The surface that the binder covers on proteasome assembly chaperone 3 is built from two helices, a neighboring strand and the loops beside them. Leucine, isoleucine, methionine and phenylalanine give it hydrophobic patches, while threonines and charged residues offer polar partners.

Target sequence: MENNEFPVKNKQIAINIDGIKTEISLQSFSDKIFIVVTQYGKIGSLIHTSLDAAPHRIGTLDTFPTTTQFLMGDSNGPQSDMYILYATSILQAIVAMNPHETRPLLLGIALRSIDDLAKRKKIFQQVTDLIMSNPVCQYITAILLT

The starting design is a 64-residue minibinder: SREEIFRRLQRIADIAGDIDRYADLFFELMEYIEERQGKSRIEDFDPDLVDEFLDEEEERARRR

Predicted complex (target, then binder):
């Protein structure tokens, strides 16, 4: 499908991962990037992640110091480490693909509790791939820039 | 505590040096601890085992 120039400032994605319905919402605001990842049909925890310093104007794959804060939800909860990993990984990947990006990430996240580490890793990889990988990555970048 | 979680994730990021390695190293740590302690959340990990893993990975990164 050739260049769909519809003025889309948001994107909704629904997929099943290992039998679990997973919904992703991406929204671009003038002052923030808002992403929701939910397996419960609600926002869940609300996490704010920001870059500690302005990124280089030249693209880099280096990691960047970030500051993360739970605005809603338990930062010491059973999944807080995974939620922080999602937030920091997504923001760093967005900045790596668009070095001019300076907006913080606001992440709404609610995942099913899964004890199996391999399944947790698989879900993380599939969700982040949907958000960041080609061609999804190009589409998301276009939305966030507009 | 939250501060310990953030510090551990930041140390993982510093050792990794890039975003692809960052998530991989996080899951490698989780596998390392799960095999030895049977625990699956980073806040529950034995700090000595975490330090041992990260010290080894940091030394490997320095030699590259």

Every structure and every effect on binding described here is predicted by computation, not measured. Each variant is made from the incumbent, the best design so far, and is compared with it.

## Variant 1: I19R

I19R, early in the binder's second helix, ranks about the same as the start and is not kept. The starting design has no reliable placement on the target, so there are no old contacts to compare. R19 forms a salt bridge and a backbone hydrogen bond with target D62 and lies against target A93, but these plausible contacts bring no predicted gain.

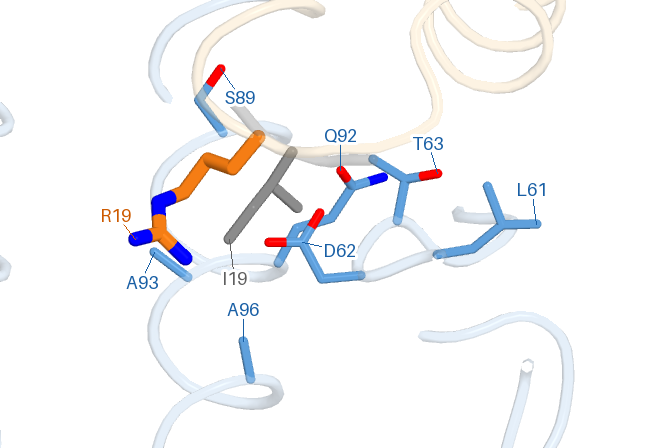
I19R is shown with target D62, Q92 and A93, with the old side chain gray, the new one orange and target residues blue. In every panel, a dashed line is a polar contact in that particular model; some don't hold up in repeat predictions, and the text doesn't count them.

## Variant 2: E31K

E31K, in the second helix, ranks worse. The mutation reverses a charge, but the binder's position is uncertain with either residue, so no contact explains the loss.

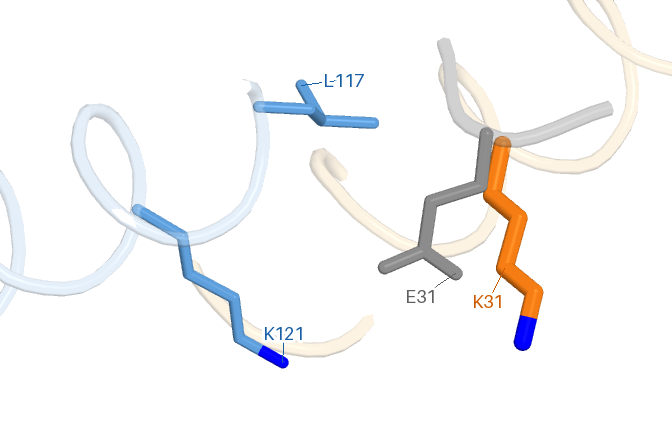
E31K is shown with target L117 and K121.

## Variant 3: F6K

F6K, in the first helix, is predicted to be harmful. Neither design docks reliably. Trading an aromatic ring for a flexible, charged chain may remove useful hydrophobic surface.

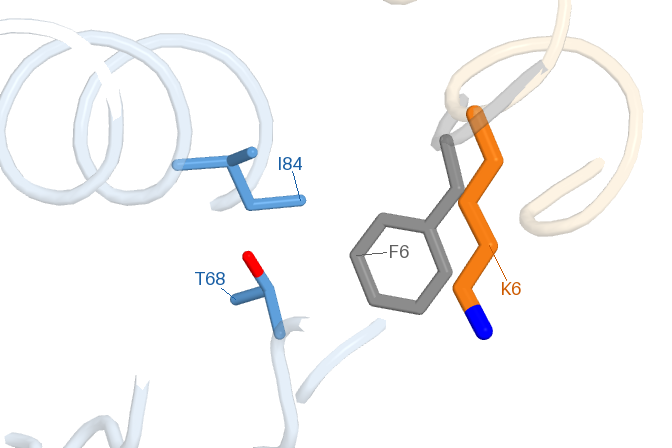
F6K is shown with target T68 and I84.

## Variant 4: I5A

I5A, also in the first helix, is predicted to be harmless but no help, and the start remains the incumbent. The small alanine makes no lasting contact with the target. That shortening the side chain changes so little suggests the isoleucine contributes little.

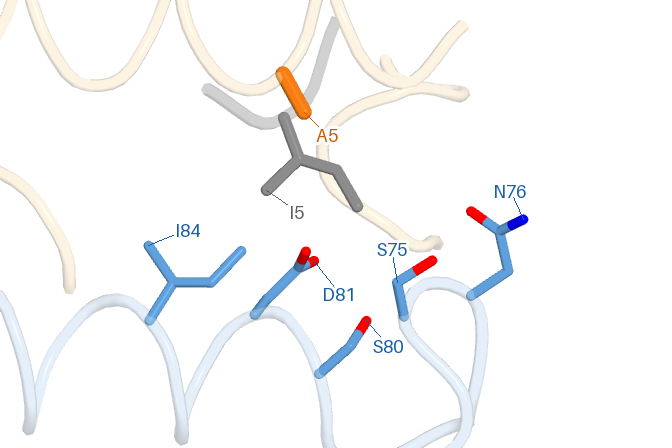
I5A is shown with target S80, D81 and I84.

## Variant 5: F27D

F27D, in the second helix, comes out behind in the prediction. A short acid replaces a large hydrophobic ring, and the binder still has no settled position from which to read contacts.

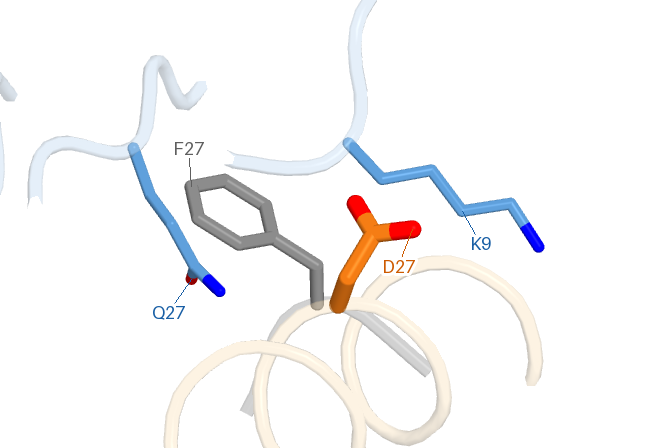
F27D is shown with target K9 and Q27, with the old binder laid onto the new pose.

## Variant 6: F27Y

F27Y gives a predicted loss. Tyrosine keeps the ring and adds only a hydroxyl, so aromatic character alone seems insufficient here. The docking remains too uncertain to show why.

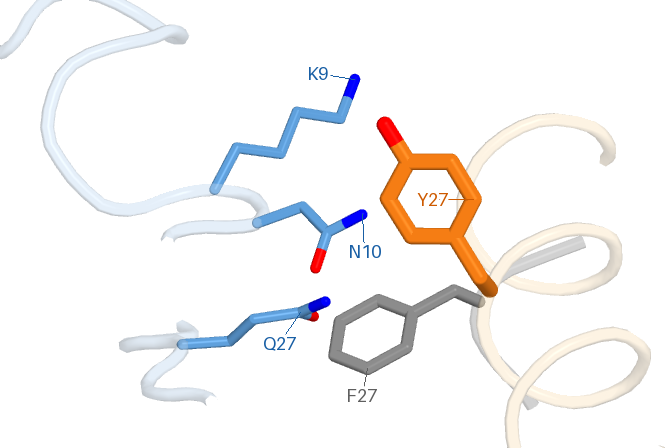
F27Y is shown with target K9, N10 and Q27, with the old binder superimposed on the new pose.

## Variant 7: F27L

The predicted effect of F27L is negative, again without a dependable placement. Leucine is hydrophobic, but smaller than phenylalanine and not flat. Together, the three substitutions suggest that this position favors a ring without a polar group.

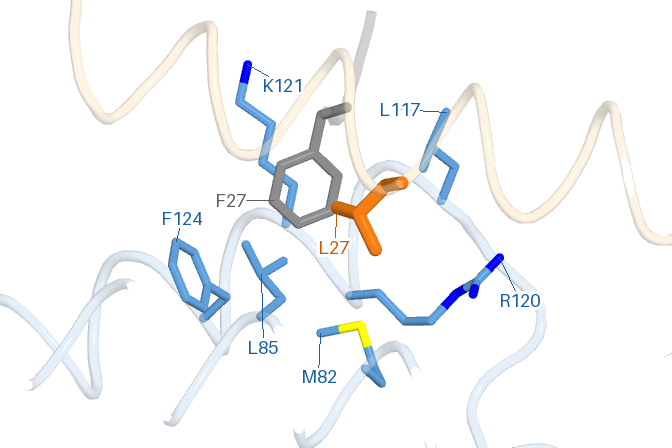
F27L is shown with target M82, L85, L117 and F124.

## Variant 8: E43F

E43F, in a binder loop, leaves the ranking essentially unchanged and is set aside. Exchanging an acid for a hydrophobic ring here does not give the binder a definite place on the target.

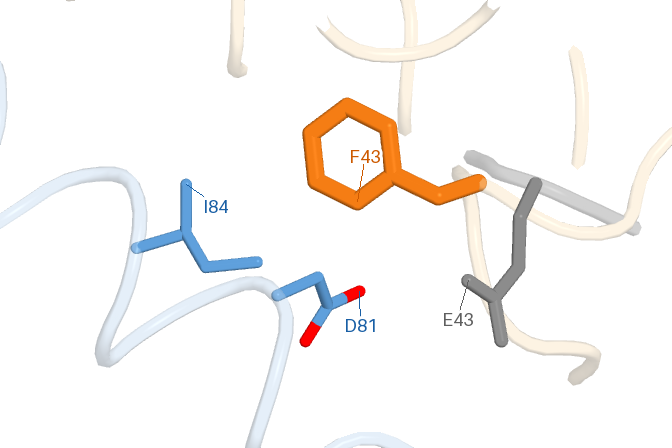
E43F is shown with target D81 and I84, with the old binder laid onto the new pose.

## Variant 9: M30E

M30E, in the second helix, ranks worse. Neither model supplies trustworthy contacts. Binder position 30 lies about one turn from F27, so the new charge may interrupt a hydrophobic face of the helix.

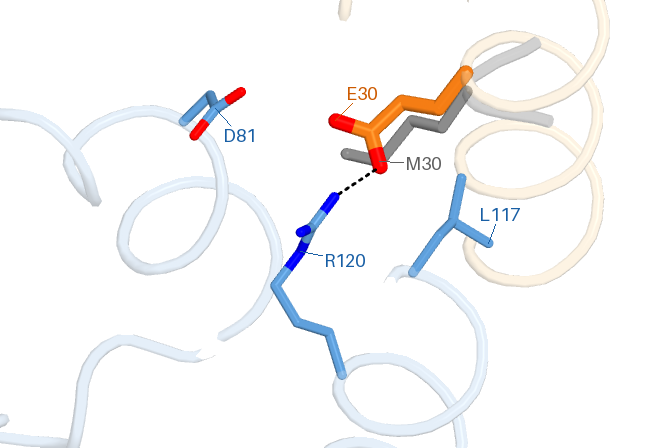
M30E is shown with target D81, L117 and R120.

## Variant 10: F6W

F6W comes out behind in the prediction, with the binder's placement still unresolved. Since both lysine and a larger aromatic lose to phenylalanine, size may matter here as well as hydrophobicity.

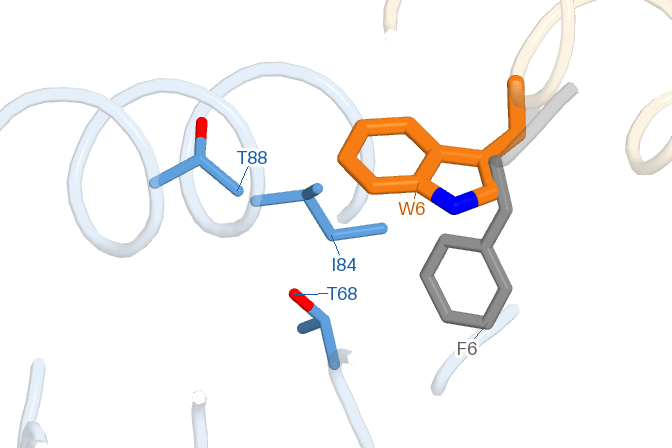
F6W is shown with target T68, I84 and T88.

## Variant 11: I19P

I19P ranks better and becomes the incumbent. Where the start has no settled interface, P19 rests against target Q92, A93 and A96. Proline usually disrupts the middle of a helix but is often welcome in its first turn. It may steady the beginning of the second helix, and its compact ring may suit the two small target alanines. Arginine reaches the same area without a gain, which fits a role for shape or backbone rigidity.

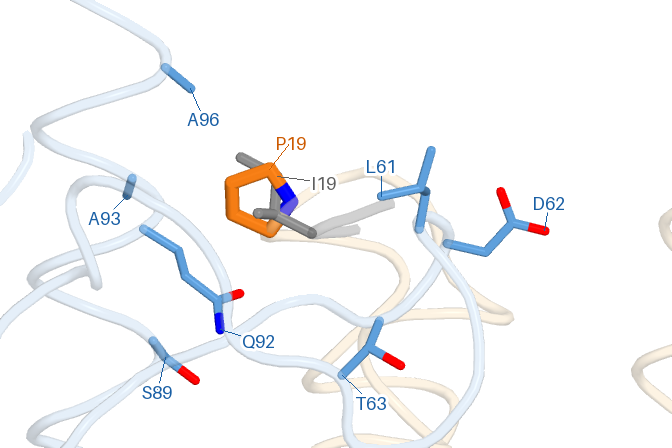
I19P is shown with target Q92, A93 and A96.

## Variant 12: Q10Y

Q10Y, in the first helix of the design now carrying P19, is predicted to be harmful. Q10 lies against target T63, whereas Y10 meets target F64 and hydrogen-bonds to the backbone of T66. Elsewhere, binder R41 loses its hydrogen bond to the backbone of target N76. The bulky ring may shift the binder, gaining local contacts at the expense of the wider fit.

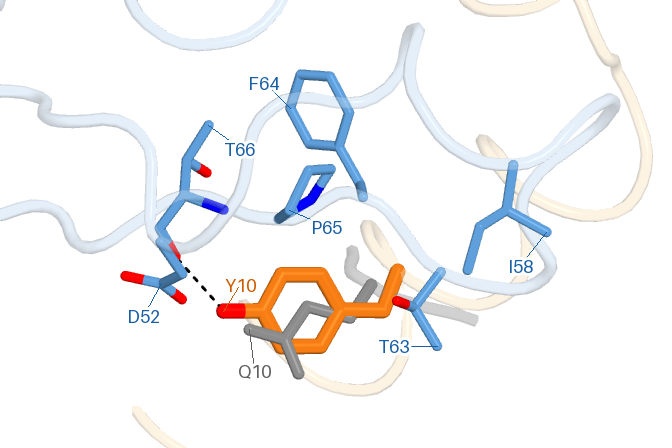
Q10Y is shown with target T63, F64 and T66.

## Variant 13: I42F

I42F, in a binder loop, comes out level with the incumbent and is not kept. Both residues touch target D81 and hydrogen-bond to it through their backbone, an interaction that needs no particular side chain. Binder R41 loses its hydrogen bonds to the backbone of target N76 and G77 at no evident cost, so the lost N76 bond alone probably does not explain the Q10Y result.

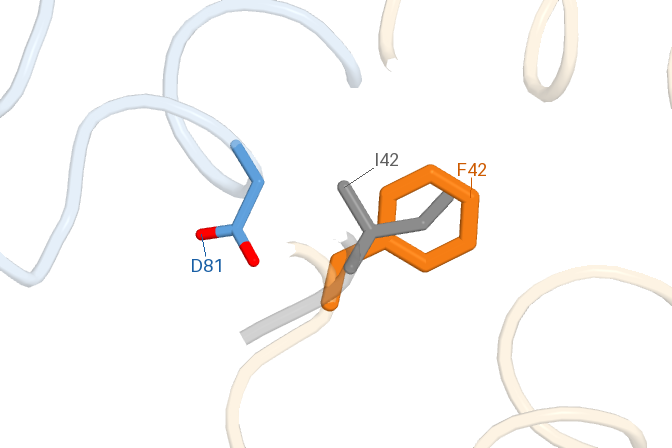
I42F is shown with target D81.

## Variant 14: R2K

The predicted effect of R2K, at the start of the first helix, is neutral, so R2 stays. Lysine preserves the positive charge and the packing against target S75, but not arginine's hydrogen bond to that residue's backbone. Binder A13 gains a backbone hydrogen bond to target T63, which may offset the loss.

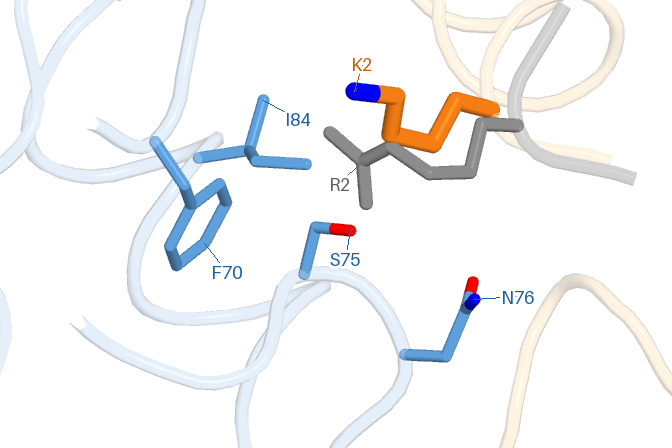
R2K is shown with target F70, S75 and N76.

## Variant 15: A13V

A13V, in the first helix, gives a predicted loss. A13 only grazes target Q92, and with valine the binder no longer docks reliably. Valine branches close to the backbone and favors helices less than alanine does, so crowding or a less stable helix could be responsible. A light contact need not mean there is room to fill.

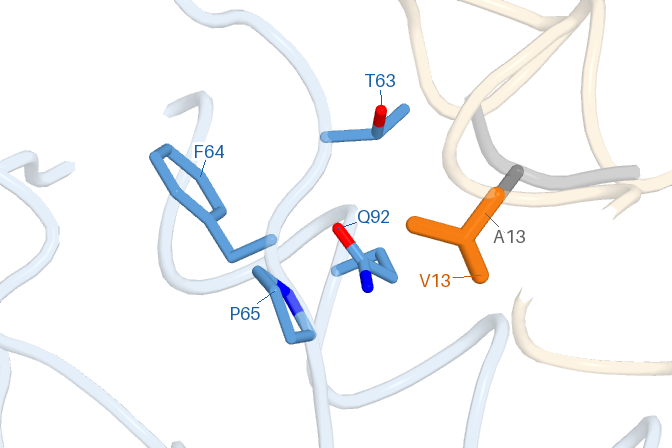
A13V is shown with target T63, P65 and Q92.

## Variant 16: I5Y

I5Y brings a large predicted gain and joins I19P in the incumbent. I5 merely brushes target D81 and I84, while Y5 hydrogen-bonds to the first and packs against the second. Tyrosine appears to suit this mixed patch, offering a hydroxyl to the acid and a ring to the hydrocarbon, with a reach that isoleucine and alanine lack.

The wider interface also adjusts. Binder Q10, F26 and M30 gain packing with target P65, D81 and M82, respectively. Binder R2 and L9 lose packing with target S75 and I84, and binder R41 loses its hydrogen bond to the backbone of target G77. Some of the gain may therefore come from a reseating of both helices.

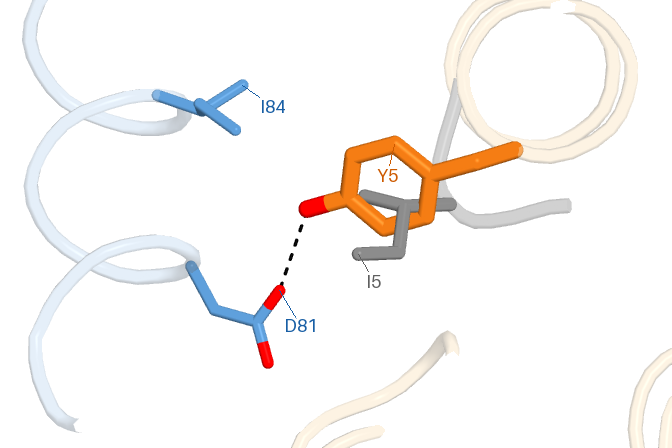
I5Y is shown with target D81 and I84.

## Variant 17: F27L

F27L, now made in the design carrying Y5 and P19, ranks far worse. This time the old contacts are clear: F27 nestles among target M82, L85, L117, R120, K121 and F124. These residues come from both target helices, and the long stems of arginine and lysine can help line a hydrophobic pocket. With leucine, the binder loses its defined placement. The smaller side chain probably cannot fill the pocket, which marks F27 as a likely anchor.

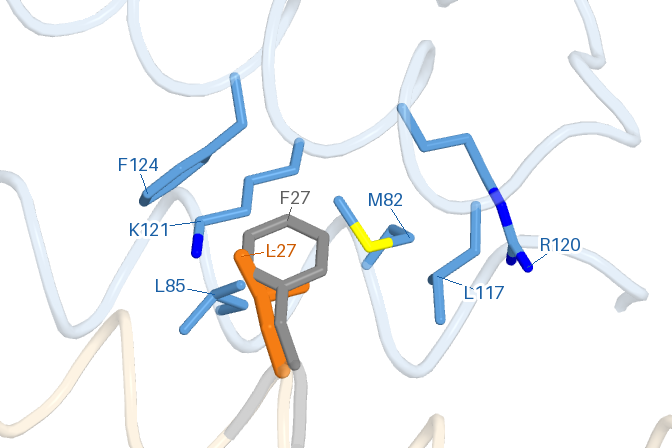
F27L is shown with target M82, L85, L117, R120, K121 and F124.

## Variant 18: F26Y

F26Y, in the second helix, comes out ahead in the prediction and is kept. F26 contacts target D81 and L85, whereas Y26 contacts target M82 and L85, exchanging an acidic neighbor for a hydrophobic one. The added hydroxyl shows no hydrogen bond to the target.

Meanwhile, binder R2 gives up a hydrogen bond to target N76 and gains one to target S80, along with a salt bridge to D81 and packing against I84. Binder Y5 loses its own contacts with those last two residues. The benefit may thus be indirect, arising from a rearrangement that gives the target's acid a positively charged partner.

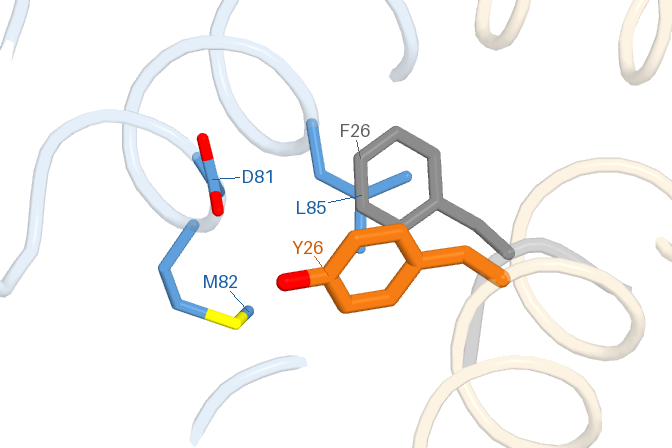
F26Y is shown with target D81, M82 and L85.

## What the target wants

The best design carries I5Y, I19P and F26Y, ranks far better than the start, and has a confidently predicted interface.

Final sequence: SREEYFRRLQRIADIAGDPDRYADLYFELMEYIEERQGKSRIEDFDPDLVDEFLDEEEERARRR

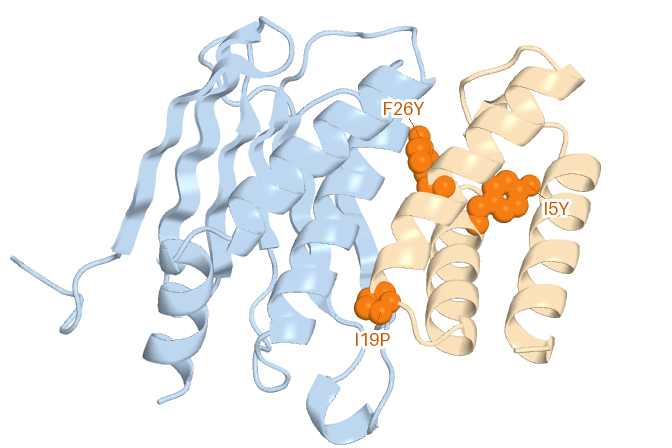
The final complex is shown with the target pale blue, the binder pale orange and the side chains that differ from the start as orange spheres.

The predictions favor a hydrophobic face on the binder's second helix, centered on phenylalanine at position 27. Around it, binder Y26 covers target M82 and L85, binder Y22 meets target L85 and hydrogen-bonds to T88, and binder A23 and M30 touch target F124 and L117, respectively. From the first helix, F6 adds a ring against target I84 and L85.

Polar contacts surround this center. Binder R2 and D24 form salt bridges with target D81 and K121. Binder E3, Q10 and D14 hydrogen-bond along the target's strand and adjoining loop, although D14 sits near the like charge of target D62. In the binder's loop, R41 and the backbone of I42 bond to target N76 and D81. Several of these positions are never varied, so their side chains are not necessarily the best available.

The predictions also favor proline at binder position 19 and tyrosine at position 5. Each improves the ranking when introduced, yet neither is among the final model's steady contacts, so they may act partly by shaping or seating the binder. They disfavor lysine or tryptophan at position 6, tyrosine at 10, valine at 13, glutamate at 30 and lysine at 31. Above all, they favor keeping the plain aromatic ring at position 27, where aspartate, tyrosine and leucine all rank worse.